Engineer: The target is a MEKHLA domain-containing protein from Planctomycetales, possibly just one domain of it: MSRPLRTNEVRQLVLQTFLAMGAAEDCDLHETVLIRDGIYCGHRFAASTLQAVWFIEEDELKFYDASGHVAQILRPSEKLAVEQSSATARAA

The starting design is a 92-residue minibinder: SNYIAFEGALNVGNYKLKIEIRFVSEKKGKKITKEEFDNFSKAALKYVDELLEEVSEEDEELRRQVEEFRRKLKEYIEKIRKEIEEREKKNQ

Co-folded model of the target and the binder:
Amino acid sequence: MSRPLRTNEVRQLVLQTFLAMGAAEDCDLHETVLIRDGIYCGHRFAASTLQAVWFIEEDELKFYDASGHVAQILRPSEKLAVEQSSATARAA
Amino acid sequence: SNYIAFEGALNVGNYKLKIEIRFVSEKKGKKITKEEFDNFSKAALKYVDELLEEVSEEDEELRRQVEEFRRKLKEYIEKIRKEIEEREKKNQ
Repeated sequence: MSRPLRTNEVRQLVLQTFLAMGAAEDCDLHETVLIRDGIYCGHRFAASTLQAVWFIEEDELKFYDASGHVAQILRPSEKLAVEQSSATARAA
Repeated sequence: SNYIAFEGALNVGNYKLKIEIRFVSEKKGKKITKEEFDNFSKAALKYVDELLEEVSEEDEELRRQVEEFRRKLKEYIEKIRKEIEEREKKNQ
């Protein structure tokens, strides 16, 4: 049984990444949820001049700089799973 | 041509989260059917229900905002559903 990603977890990852890329701490976050044929297809985040697009089925989160070039690509399920493994602690 | 979207805003600590939930269609010029809208509505409400689940029970102001967003979404859905039903009656 797989563990679905929570949108809030991805949103927080996006916010932290935007801050690292220079977004102001008090910027507004714009979130566009795209639904096609009743299926949750994509999620666009924007703050200031920065954008990120989460392709849910591809498990891909692309970040774009102010010029519109891809700045980095993450796999949110993998990134968030690493955080969970650290919290679980090591078996002795 | 048939643009269906619902939007609102939440105040989350120091920033504003602007949310747009958008229907995406590949069919140019064709009006949304009742079935397509019902599928969209179900997915949109699921997104908001998941958002509400992720809000801390102790953050009553944020919970109130999400619940109000949810209520307004339901009102919007009912309005559009009635418009589609009236349109389909006229086309019979």

How does it sit?

Analyst: All structures and outcomes here are computed, not measured. The binder's second strand pairs with a target strand, with backbone hydrogen bonds running from Lys16, Lys18, Glu20, Arg22 and loop residue Val24 to target Leu29, Glu31, Val33 and Ile35. The binder's first helix lies alongside, placing Phe40, Ala43 and Tyr47 against target Ile35, Gly38 and Val33.

Engineer: Call the best design so far the template, with all swaps made on the binder. What about Ala43Phe + Tyr47Trp? In the helix, Ala43 rests on target Ile35 and Gly38, while Tyr47 meets target Val33 and hydrogen-bonds to target Glu31.

Analyst: This variant is disfavored by the calculation. It has no reliable pose, so its contacts are unknown. The larger rings may crowd the interface, but neither swap can be blamed alone.

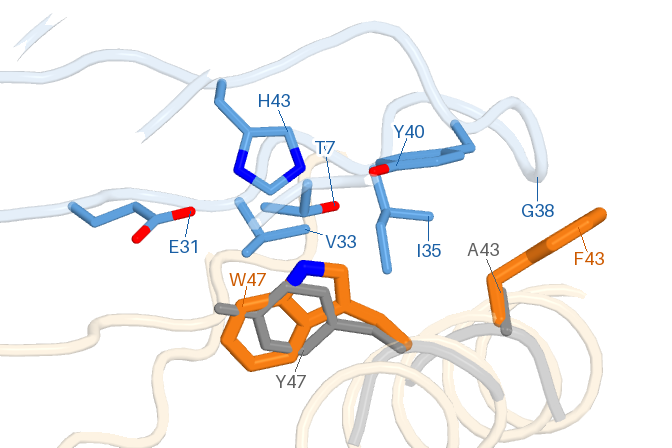
Ala43Phe + Tyr47Trp near target Glu31, Val33, Ile35 and Gly38, with old side chains gray, new ones orange and target residues blue. Each close-up shows one of several predicted models, with close polar atoms joined by dashes; only those that persist from model to model count as bonds in the text.

Engineer: And Ile21Val? That strand residue only grazes target Val33 and Ile35.

Analyst: Predicted binding is reduced, and the binder's placement becomes uncertain. Isoleucine's extra carbon may support packing around the strand.

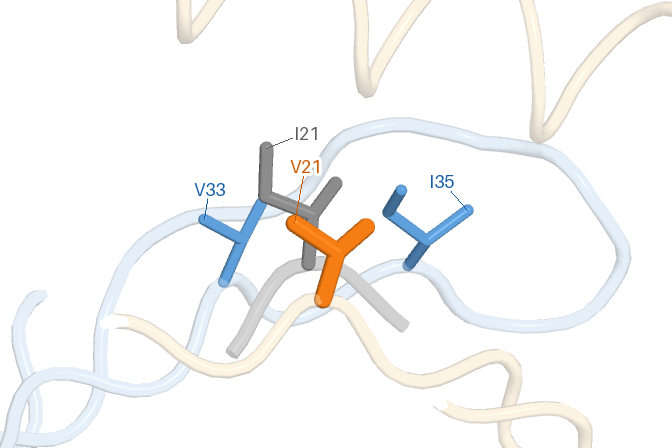
Ile21Val beside target Val33 and Ile35.

Engineer: In the helix, Leu51 brushes target Arg11, and Glu54 lies against target Asn8 and hydrogen-bonds to its backbone. What does Leu51Lys + Glu54Ala do?

Analyst: It is predicted to destabilize the complex. Lys51 hardly reaches target Thr7, and Ala54 keeps only faint contact with target Asn8. The lost hydrogen bond or the added positive charge near target Arg11 could be responsible.

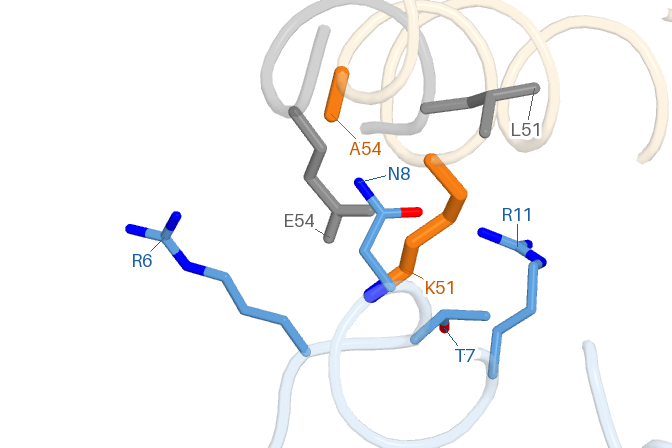
Leu51Lys + Glu54Ala near target Thr7, Asn8 and Arg11.

Engineer: Arg22 pairs through its backbone with target Val33 and Ile35 and leans on target Leu34. How does Arg22His fare?

Analyst: The calculation disfavors it. His22 keeps the backbone bonds but contacts target Thr32 in place of Leu34. Its ring may cover that leucine less well than arginine's long stem.

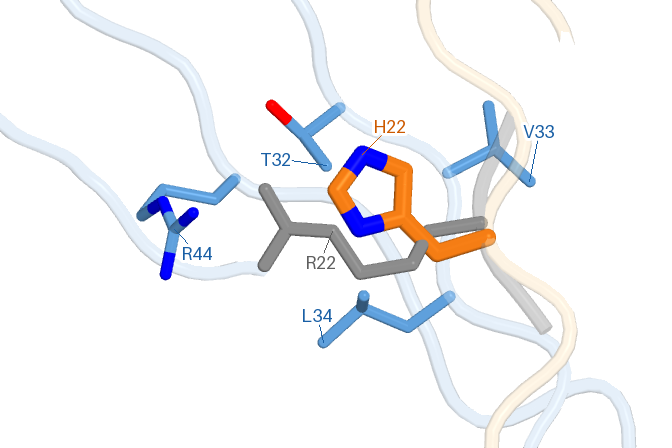
Arg22His beside target Thr32, Val33 and Leu34.

Engineer: What about Arg22Asn + Leu51Tyr, changing that strand position along with the helix residue near target Arg11?

Analyst: Predicted binding is reduced. Tyr51 settles against target Arg11, but Asn22 loses its backbone pairing, Val24 loses its bond to target Ile35, and packing on target Arg36 disappears. Asparagine's low strand preference may loosen this end, though the swaps are not separated.

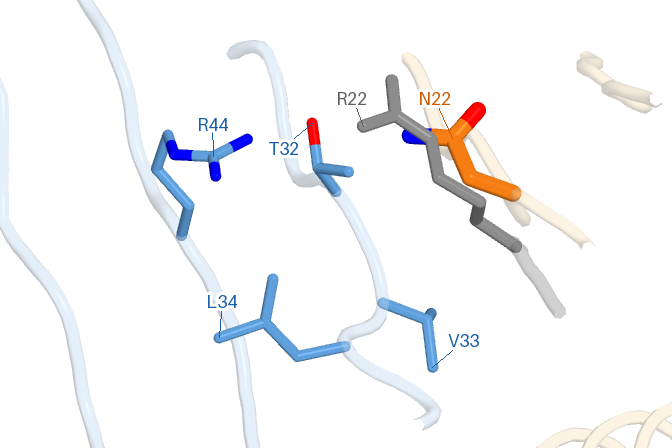
Arg22Asn beside target Thr32, Val33 and Leu34.

Engineer: Strand residue Leu17 sits against target Arg11 and Leu29. What happens with Leu17Phe?

Analyst: It is disfavored by the calculation. Phe17 has the same partners, and binder Glu20 gains a hydrogen bond to target Thr32, so the contacts do not explain the result.

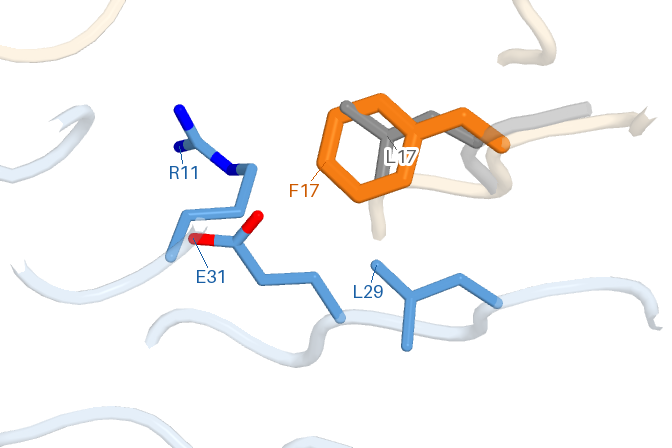
Leu17Phe among target Arg11, Leu29 and Glu31.

Engineer: And Val24Leu? This loop valine touches target Leu34 and Arg36 and bonds to the backbone of target Ile35.

Analyst: Predicted binding is essentially unchanged. Leu24 retains those contacts and adds a backbone bond to target Asp37. There seems to be room for either side chain, and the template keeps valine.

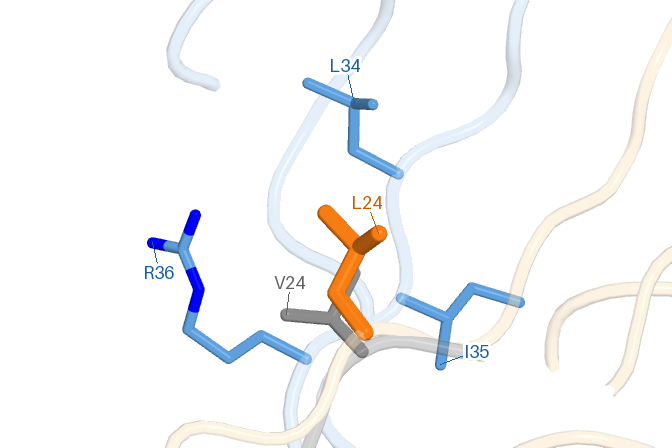
Val24Leu beside target Leu34, Ile35 and Arg36.

Engineer: Helix residue Ala44 has only marginal contact with target Ile35. What of Ala44Gly?

Analyst: The swap is predicted to destabilize the complex. The marginal contact persists, while binder Phe40 and Glu26 approach target Asp37, the latter bringing like charges together. Glycine may also make the helix less stable.

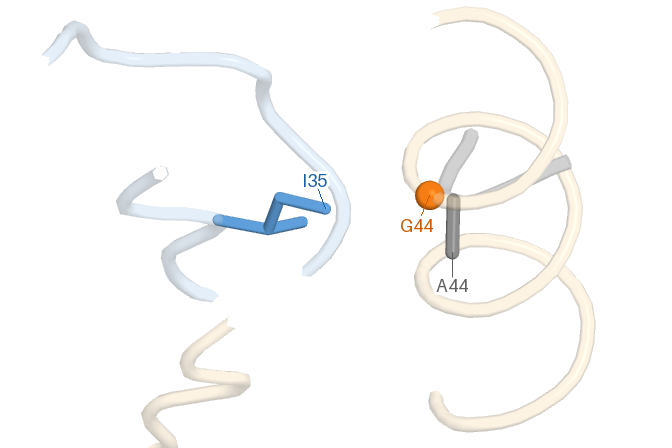
Ala44Gly near target Ile35.

Engineer: Consider Asn39Tyr + Tyr47Ile in the same helix. Asn39 skims target Asp37 and Gly38, and Tyr47 engages target Glu31 and Val33.

Analyst: Predicted binding is sharply reduced, with no dependable pose. Isoleucine cannot supply tyrosine's hydroxyl or reach, which may matter, but the new bulk at position 39 could also contribute.

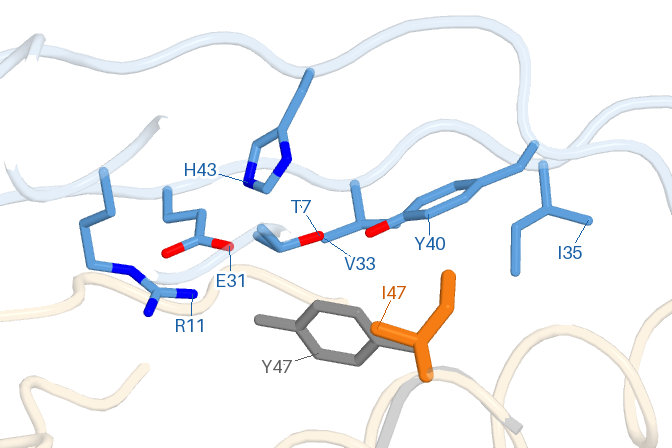
Tyr47Ile near target Glu31, Val33, Tyr40 and His43, with the variant laid onto the earlier design's pose.

Engineer: Back at the leucine against target Arg11 and Leu29, how about Leu17Ala?

Analyst: The calculation disfavors it. Ala17 loses target Arg11 and only brushes target Leu29 and Glu31. A methyl group is probably too short to fill this site.

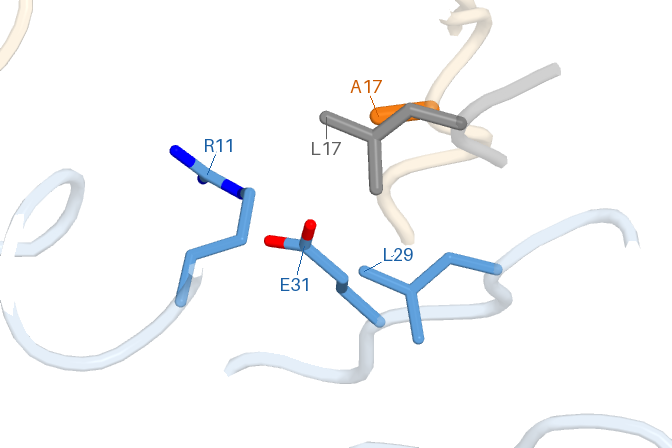
Leu17Ala among target Arg11, Leu29 and Glu31.

Engineer: And Ile21Ala, at the strand position that lightly touches target Val33 and Ile35?

Analyst: It is strongly disfavored by the calculation, and the binder cannot be placed reliably. Alanine removes more side chain than valine and costs more, suggesting that hydrophobic bulk here supports the binding surface despite little direct contact.

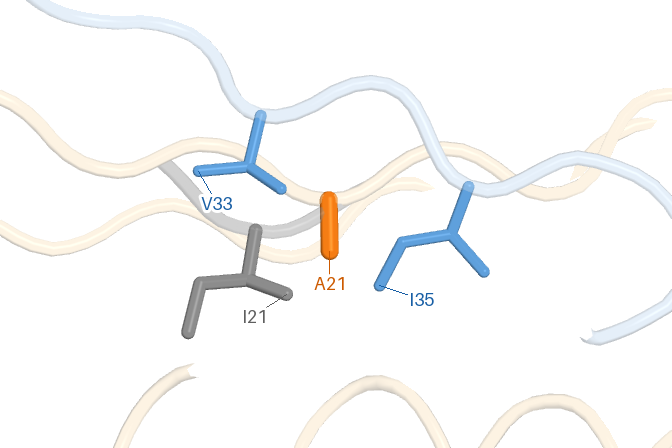
Ile21Ala beside target Val33 and Ile35.

Engineer: What does Arg22Tyr do, where arginine lies on target Leu34?

Analyst: It is predicted to destabilize the complex greatly. No trustworthy pose emerges, but together with histidine it suggests that rings fit poorly here. The starting design remains the template.

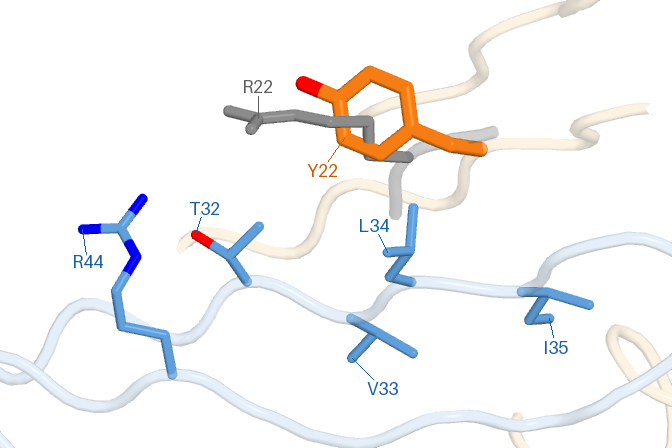
Arg22Tyr near target Thr32, Val33, Leu34 and Ile35.

Engineer: And Arg22Val, replacing that same arginine in the paired strand?

Analyst: Predicted binding is greatly improved, and this variant becomes the template. Val22 keeps both the backbone pairing and the contact with target Leu34. Binder Tyr15 gains packing on target Asp26, Val24 on target Ile35, and the Ala43 backbone bonds to target Tyr40, although Glu54 loses its bond to target Asn8.

Valine is compact and branches close to the backbone, which suits a strand. It probably steadies the pairing better than flexible arginine or asparagine, without the bulk of a ring.

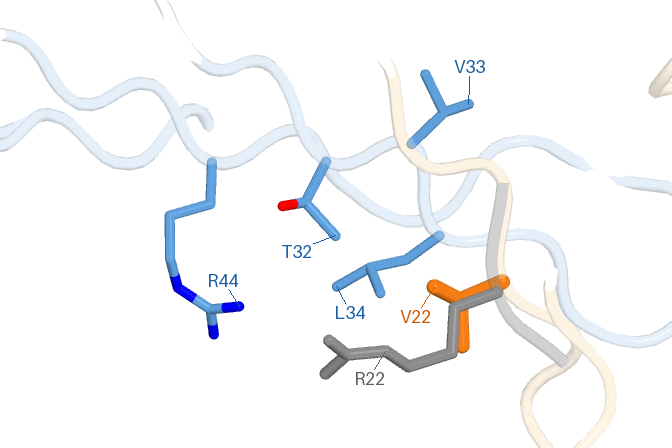
Arg22Val beside target Thr32, Val33 and Leu34.

Engineer: On this template's strand, Tyr15 contacts target Leu15, Asp26 and Leu29, and Leu17 contacts target Arg11 and Leu29. What about Tyr15Arg + Leu17Arg?

Analyst: The pair is favored by the calculation and joins Val22 in the template. Arg15 still lies on target Leu15 and Asp26 and hydrogen-bonds to the backbone of target Glu25 and Cys27. Arg17 keeps leucine's partners and forms a salt bridge with target Glu31, despite the nearby positive charge of target Arg11. Further along, Ile21 now presses on target Val33, and Val22 shifts from target Leu34 to Thr32.

Arginine's stem plausibly preserves packing while its tip reaches polar partners, which phenylalanine and alanine at 17 cannot bond to. Neither swap can be credited alone.

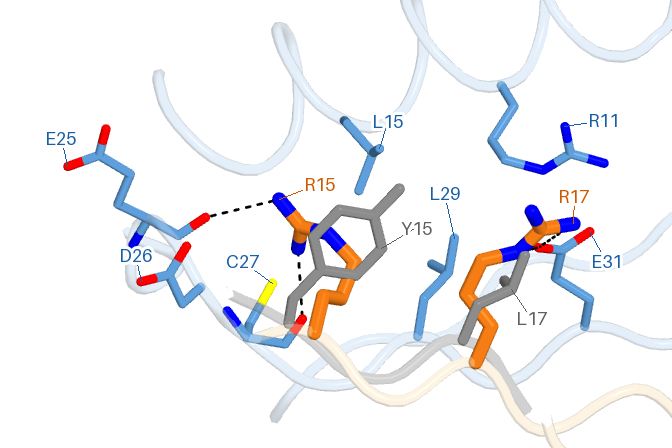
Tyr15Arg + Leu17Arg among target Arg11, Leu15, Glu25, Cys27, Leu29 and Glu31.

Engineer: How does Asn14Pro + Lys18His compare? Loop residue Asn14 grazes target Asp26, while Lys18 pairs with target Leu29 and Glu31 and rests on target His30.

Analyst: Predicted binding is greatly reduced. Pro14 makes no consistent contact, His18 loses the backbone pairing and lies against target Asp28, and Arg17 comes off target Leu29. Proline's restricted backbone may distort the entry to the strand, though this variant alone cannot show that.

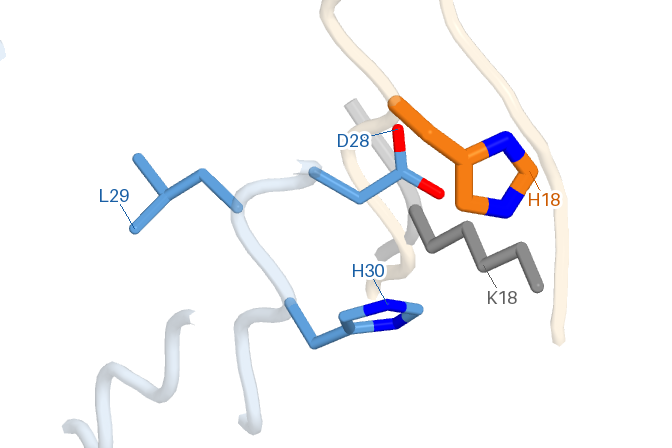
Lys18His near target Asp28, Leu29 and His30, with the old binder laid onto the new pose.

Engineer: What about Lys18His + Glu20Ile? Glu20 continues the backbone pairing from Lys18, bonding to target Glu31 and Val33.

Analyst: Predicted binding is about the same, so the template stays. Both new residues keep their backbone bonds, which probably matter more here than the side chains. Binder Lys16 loses a bond to target Asp28, and Glu26 nears the like-charged target Asp37.

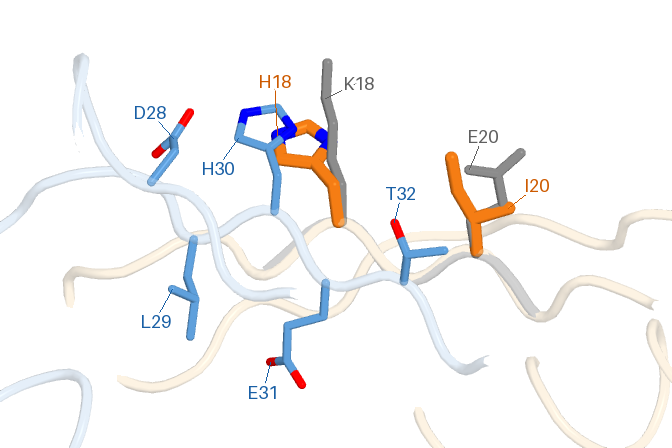
Lys18His + Glu20Ile along target Leu29, His30, Glu31 and Thr32.

Engineer: And Lys18His alone, replacing the lysine over target His30?

Analyst: Predicted binding is effectively unchanged, and lysine is retained. His18 preserves the pairing and the contact with target His30, though Lys16 again loses its bond to target Asp28. This points to proline, alone or combined with histidine, as the problem in Asn14Pro + Lys18His.

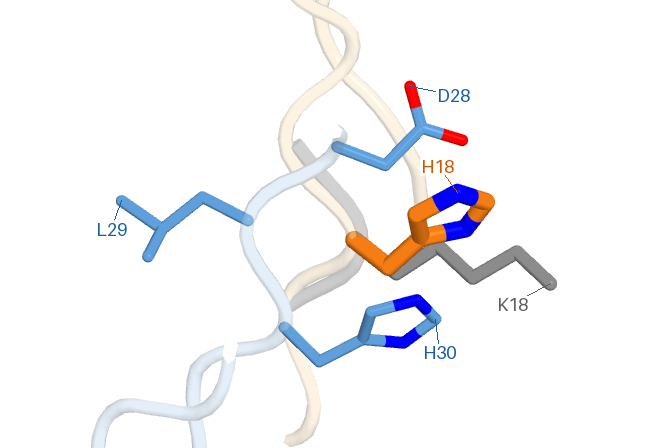
Lys18His beside target Asp28, Leu29 and His30.

Engineer: Which design comes out best overall?

Analyst: The one carrying Tyr15Arg + Leu17Arg + Arg22Val. Its predicted binding is greatly improved over the start, and its interface is modelled with confidence: SNYIAFEGALNVGNRKRKIEIVFVSEKKGKKITKEEFDNFSKAALKYVDELLEEVSEEDEELRRQVEEFRRKLKEYIEKIRKEIEEREKKNQ

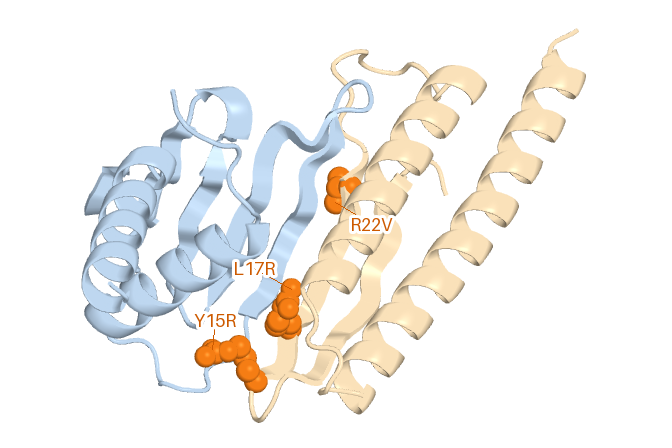
The whole final complex, with the target pale blue, the binder pale orange and the side chains changed by Tyr15Arg + Leu17Arg + Arg22Val as orange spheres.

Engineer: So what does this target want from a binder?

Analyst: The predictions favor unbroken backbone pairing from binder positions 16, 18, 20, 22 and 24 to the target strand from Leu29 to Ile35. Compact valine at 22 is the clearest single gain. Arginines at 15 and 17 are favored together, combining packing with bonds to the target's Glu25 and Cys27 backbone and Glu31 side chain.

Binder Ile21, Phe40, Ala43 and Tyr47 provide hydrophobic cover for target Val33 and Ile35, and Glu26 forms a salt bridge with target Arg36. There is some freedom at 18, 20 and 24 as long as the pairing survives.

The predictions argue against rings at 22, alanine or phenylalanine at 17, shortening Ile21 and glycine at 44. On the less direct evidence of paired swaps, they also discourage proline at 14, asparagine at 22, and the tested helix changes that replace Tyr47 or Leu51.